The target is aspartate racemase.

Target sequence: MKTIGILGGMSAASTQIYYRHLCLLTRQRLGGLHSPSLLIRSLDFAAIEALQAADAWAEAGRILNAEARALERGGADLLVLATNTMHREAEAMMQGVRLPLVHIADATAEAVVKGGCRRPGLMATGFTMAEGGFYVGRLRGRGLEVVVPEEGDRTETHRIIYEELCKEVVTEESRGKYEAIARRLVERGADCLILGCTEVGMLLDQGNVEVPVFDTTFVHCEAALAMALAGA

Starting minibinder sequence: GKAARRETFQEWLTDQYEHFLLEIEEDFAQAGRDAARNGDGEANRREFDRLRAKLERTTPMMMRVFDAQDRRLAA

Every structure and outcome below reflects a computational prediction of the interface, and none comes from a laboratory measurement.

What does Asp15Pro do to the starting binder?

It is predicted to impair binding severely. Asp15, in the binder's first helix, only grazes the target's Gln28 and Arg29, and the variant cannot be placed reliably on the target. Proline lacks a backbone amide hydrogen and may unsettle the helix in this particular sequence. The starting design remains the parent, the best design so far and the basis of each new variant.

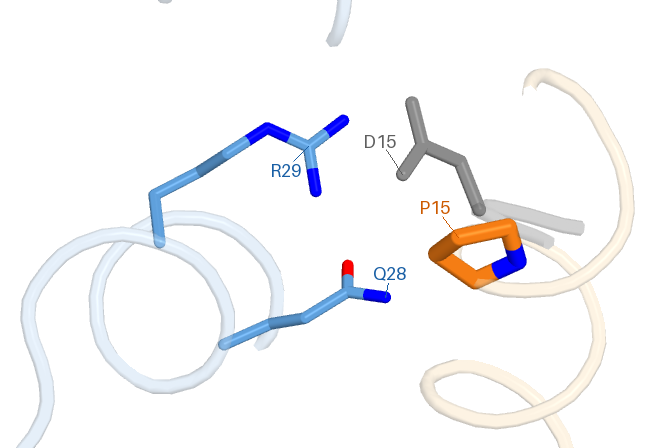
Asp15Pro overlaid on the parent's pose near the target's Gln28 and Arg29, with the old side chain gray, the new one orange and target residues blue. Dashes in these pictures mark polar contacts in a single prediction; only those that persist from model to model count as bonds in the text.

How does Arg5Tyr/Met62Gly compare with the parent?

Predicted affinity is much lower. Arg5 has no consistent partner, while Met62, in the second helix, rests against the target's Gln206. The variant's position is uncertain. Glycine removes a packing side chain and favors helices poorly, a plausible cause, though the two mutations are not tested separately.

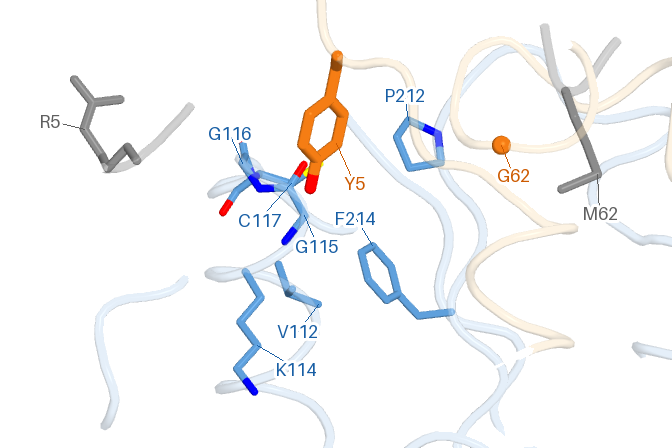
Arg5Tyr/Met62Gly overlaid on the parent's pose, with target residues including Lys114, Gly115, Pro212 and Phe214.

What happens with Val65Tyr?

The mutation is predicted to impair binding greatly. Val65 sits in the second helix against the target's loop residues Glu210, Val211 and Pro212. No dependable pose emerges with tyrosine, perhaps because its ring is too bulky for a spot that accommodates compact valine.

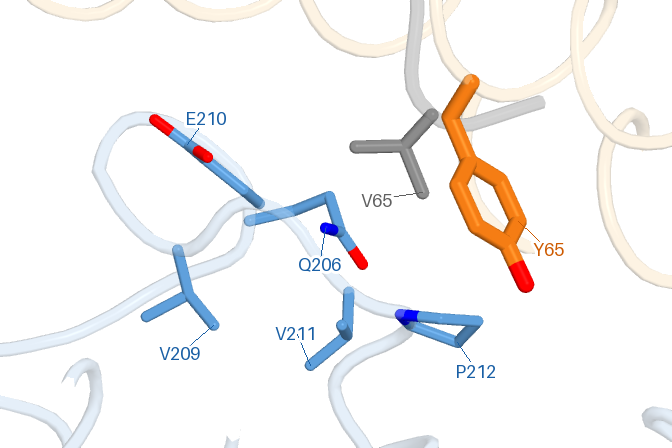
Val65Tyr beside the target's Glu210, Val211 and Pro212.

What is the effect of reversing a charge with Asp27Lys?

Predicted affinity is far lower. Asp27, in the first helix, forms a salt bridge with the target's Arg20. Lysine would put a positive charge opposite another, which may explain why the variant has no clear binding mode.

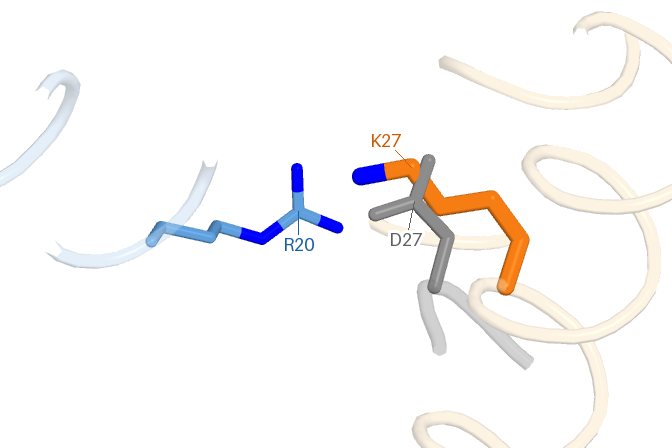
Asp27Lys overlaid on the parent's pose beside the target's Arg20.

How does Glu23Gln/Gly39Pro fare?

This pair is predicted to impair binding sharply, leaving the pose unresolved. Glu23, in the first helix, hydrogen bonds to the target's His21, while Gly39 lies in a binder loop with no lasting target contact. Glutamine removes a charge and proline restricts the loop's backbone, and either could be responsible.

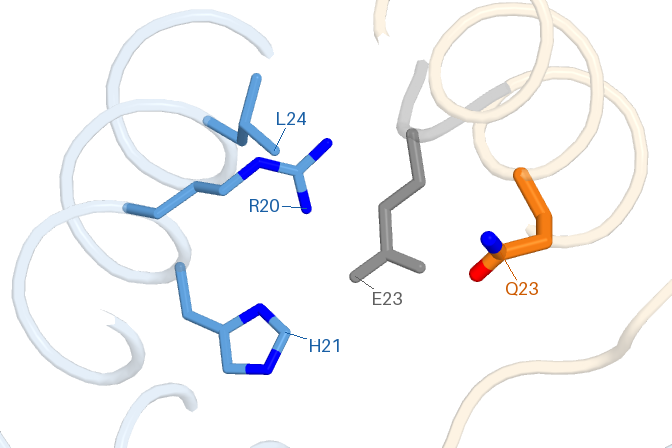
Glu23Gln overlaid on the parent's pose near the target's Arg20, His21 and Leu24.

What about Arg57Gln/Gln69His, both in the second helix?

The variant has much lower predicted affinity. In the parent, Arg57 forms a salt bridge with the target's Asp205, and Gln69 hydrogen bonds to the target's backbone at Gly115 and Gly116 while touching Pro212. The variant cannot be positioned with confidence. Losing the charge, or trading a flexible amide for a ring, might account for that.

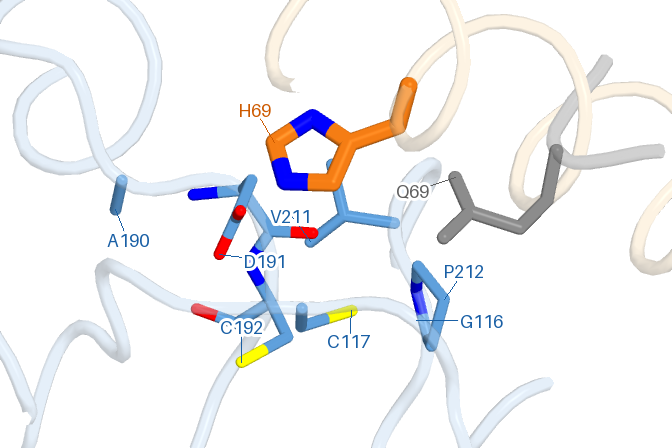
Gln69His overlaid on the parent's pose, with target residues including Gly116, Cys117 and Pro212.

What comes of shortening a side chain with Glu26Ser?

It is predicted to improve binding. Glu26, in the first helix, lies against the target's Leu24, whereas serine hydrogen bonds to the target's Arg20. In this parent, a small hydroxyl group with a polar partner may suit the site better than a carboxylate near leucine. The variant becomes the parent.

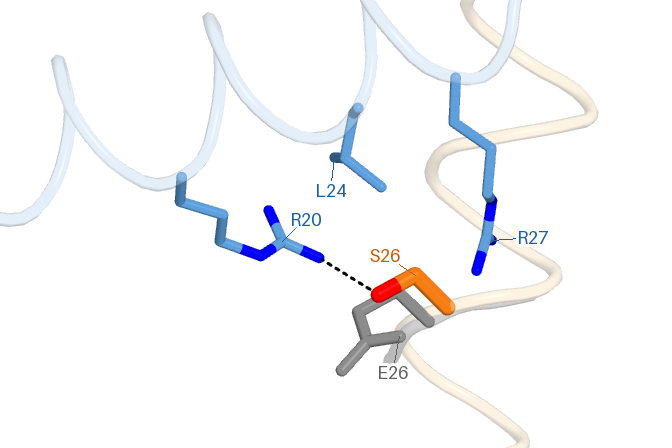
Glu26Ser with the target's Arg20, Leu24 and Arg27.

How does the new parent respond to Arg57Lys/Thr58Asn?

Predicted affinity is far lower. Arg57 and Thr58, neighbors in the second helix, both lean on the target's loop at Gly207, and the variant yields no trustworthy pose. Lysine keeps the charge and asparagine stays polar, so the contacts offer little explanation, and neither mutation can be blamed alone.

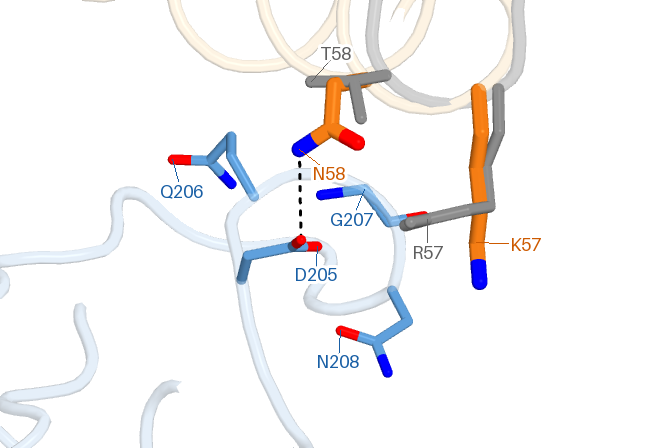
Arg57Lys/Thr58Asn beside the target's Asp205, Gln206, Gly207 and Asn208.

What does an aromatic ring bring in Gln16Phe?

The mutation is predicted to impair binding. Gln16, in the first helix, makes only light contact with the target's Phe218 and Glu222. Phenylalanine settles against the target's Gln206 instead, and the binder's Leu22 loses contact with the target's Gln28. The ring may shift the helix, and it cannot offer Glu222 a hydrogen bond.

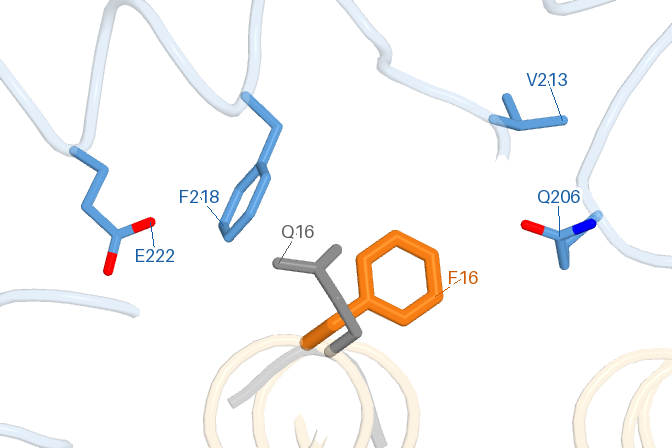
Gln16Phe among the target's Gln206, Val213, Phe218 and Glu222.

Where does Phe66Pro leave the design?

It leaves predicted affinity much lower, with no well-defined pose. Phe66 only brushes the target's Gln206, so lost contact seems an insufficient cause. More likely, proline distorts the second helix right beside the binder's Val65.

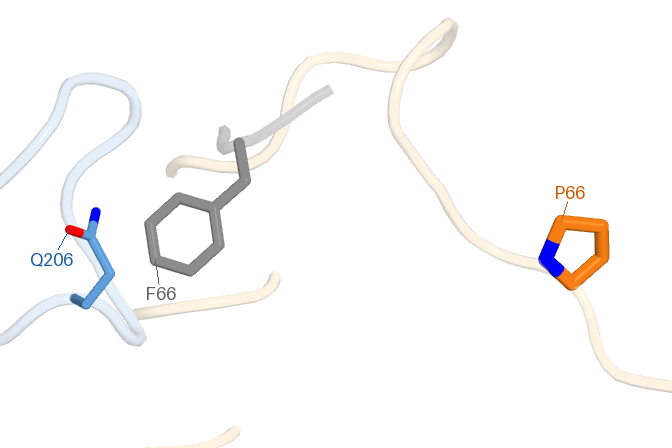
Phe66Pro overlaid on the parent's pose near the target's Gln206.

What follows from exchanging rings with His19Tyr?

Predicted affinity is higher. His19, in the first helix, touches the target's Leu25 and Phe218. Tyrosine keeps both, extends to the target's His21, Leu24 and Gln28, and hydrogen bonds to His21. The larger ring appears to fill this partly hydrophobic patch more fully, although the binder's Arg57 loses contact with the target's Gly207. Tyr19 joins Ser26 in the parent.

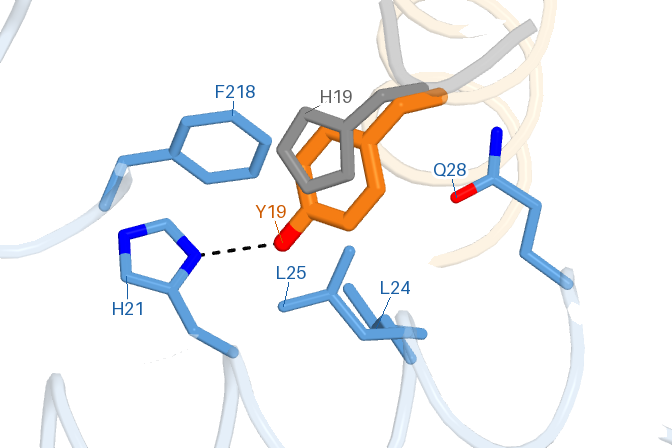
His19Tyr among the target's His21, Leu24, Leu25, Gln28 and Phe218.

How does Asp27Pro affect this parent?

It is predicted to impair binding heavily, and no convincing placement is found. Like lysine before it, proline cannot replace Asp27's salt bridge to the target's Arg20, which suggests that the negative charge matters. Proline may also bend the first helix.

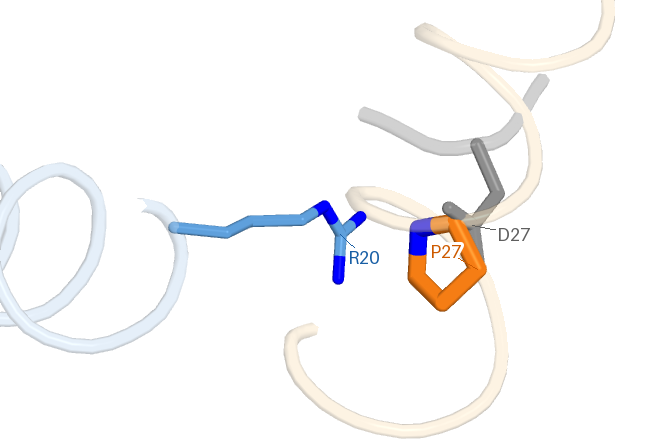
Asp27Pro overlaid on the parent's pose next to the target's Arg20.

And what of Tyr19Asn?

Predicted affinity is much lower. Asparagine hydrogen bonds to the target's Glu222 but gives up tyrosine's broad packing and its bond to the target's His21. Other binder residues change partners on the target: Asp15 loses a backbone hydrogen bond to Gln28, Glu18 gains a bond to Gln28, Glu23 moves from Leu24 to Phe218, and Ser26 meets Leu24. These new contacts apparently cannot make up for the ring.

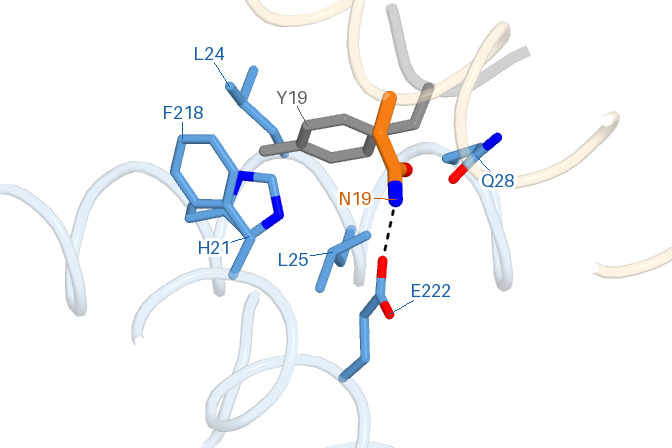
Tyr19Asn with target residues including His21, Leu25, Phe218 and Glu222.

What results from the combination Asp15Pro/Thr58Asn?

Together they are predicted to improve binding, and both pass into the parent. Pro15 retains Asp15's backbone hydrogen bond to the target's Gln28. Asn58 keeps threonine's contact with the target's Gly207 and adds hydrogen bonds to Asp205 and the Gly207 backbone. The binder's Arg57 and Met61 also gain contact with the target's Gly207 and Gln206, respectively.

An amide can both donate and accept hydrogen bonds, so a closer fit to this loop is a plausible explanation, but neither mutation is isolated here. Each appears earlier in a variant with far lower predicted affinity, which suggests that the surrounding sequence matters. The contacts do not explain why proline is now tolerated.

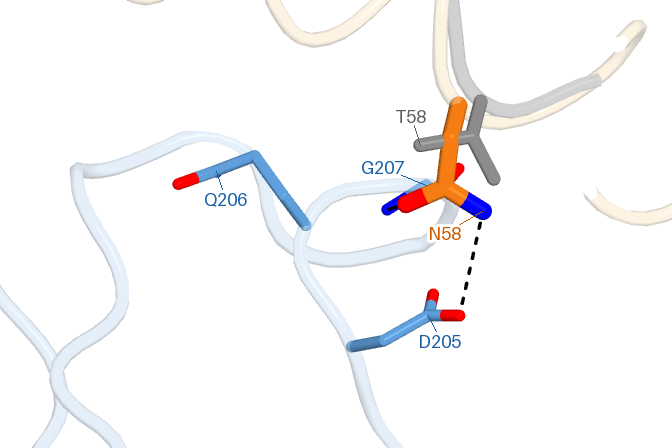
Thr58Asn beside the target's Asp205, Gln206 and Gly207.

How does Asn58Thr/Val65Tyr turn out?

The pair is predicted to impair binding severely, and its pose is uncertain. It removes the asparagine that bonds to the target's Asp205 and Gly207, along with the valine seated on the target's Glu210, Val211 and Pro212. Given its earlier result alone, Val65Tyr could be sufficient, but each mutation's share is unknown.

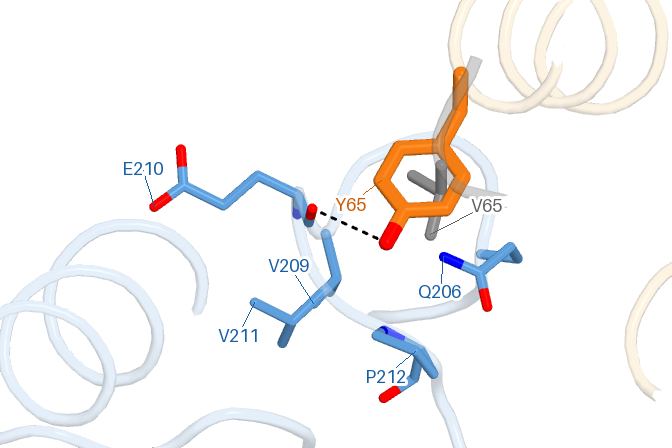
Val65Tyr with the target's Gln206, Val209, Glu210, Val211 and Pro212.

What does restoring glutamate with Ser26Glu do?

Predicted affinity is essentially unchanged. Serine's hydrogen bond to the target's Arg20 gives way to contact with Leu24 and a salt bridge with Arg27 on the target. That bridge, absent from the starting design, may balance the exchange here. The parent keeps Ser26.

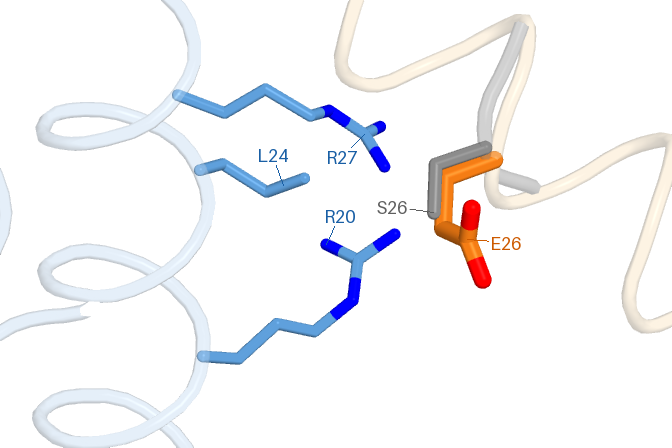
Ser26Glu near the target's Arg20, Leu24 and Arg27.

What is the outcome of Glu18Lys/Lys54Phe?

Predicted affinity is far lower, so the parent stands. Glu18, in the first helix, skims the target's Gln28, and Lys54, in the second, scarcely reaches the target's Asp205. The variant has no reliable pose. One charge is reversed and another removed, but such faint contacts do not explain so large an effect.

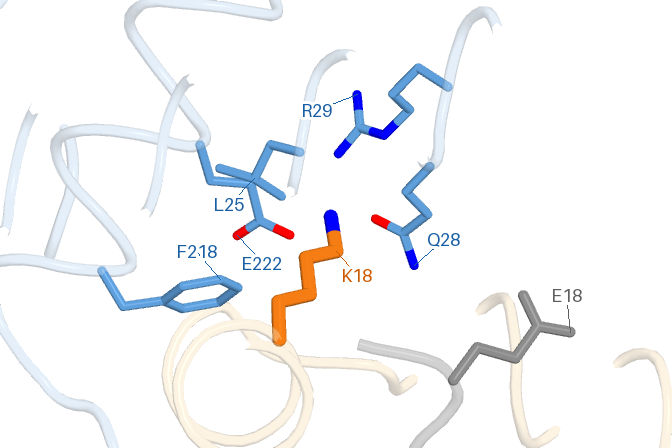
Glu18Lys overlaid on the parent's pose, with target residues including Leu25, Gln28 and Arg29.

Which design ranks best overall?

It is the one carrying Asp15Pro/His19Tyr/Glu26Ser/Thr58Asn. Its predicted affinity is far higher than the starting design's, and its interface is modelled with confidence.

Final sequence: GKAARRETFQEWLTPQYEYFLLEIESDFAQAGRDAARNGDGEANRREFDRLRAKLERNTPMMMRVFDAQDRRLAA

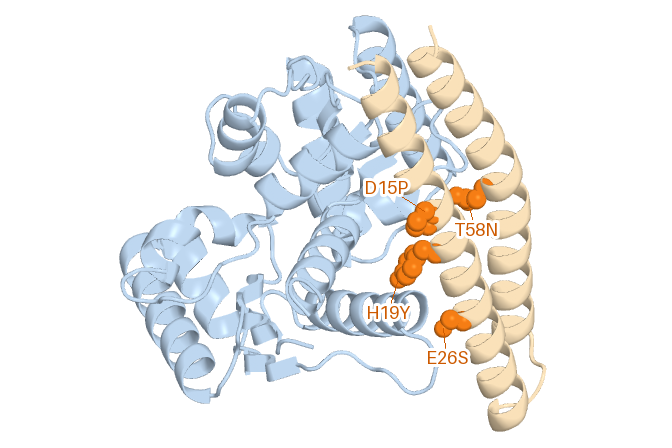
The whole final complex, with the target pale blue, the binder pale orange and the side chains that differ from the start as orange spheres.

What does this target want from a binder?

On the first helix, the predictions favor tyrosine at position 19, where it covers the target's patch around Leu24, Leu25 and Phe218 and bonds to His21. They also favor acidic side chains at binder positions 27 and, less certainly, 23, both paired with the target's Arg20 in the final design. Position 26 accepts serine or glutamate in the final sequence, and position 16 does better with glutamine than phenylalanine. Thr8, Phe9 and Trp12 cover the target's Lys114 and Gly115 region, though no variant tests them.

On the second helix, the predictions favor a close fit to the target's loops. The binder's Arg57 and Asn58 supply a positive charge and hydrogen bonds at the target's Asp205 and Gly207, Met62 lies on Gln206, compact Val65 meets Glu210 through Pro212, and Gln69 bonds to the backbone of Gly115 and Gly116. Of these binder positions, only 65 is tested alone.

The predictions argue against a small polar residue at binder position 19, loss of the acid at 27, a bulky ring at 65 and, generally, proline within the helices, with Pro15 tolerated only alongside other mutations.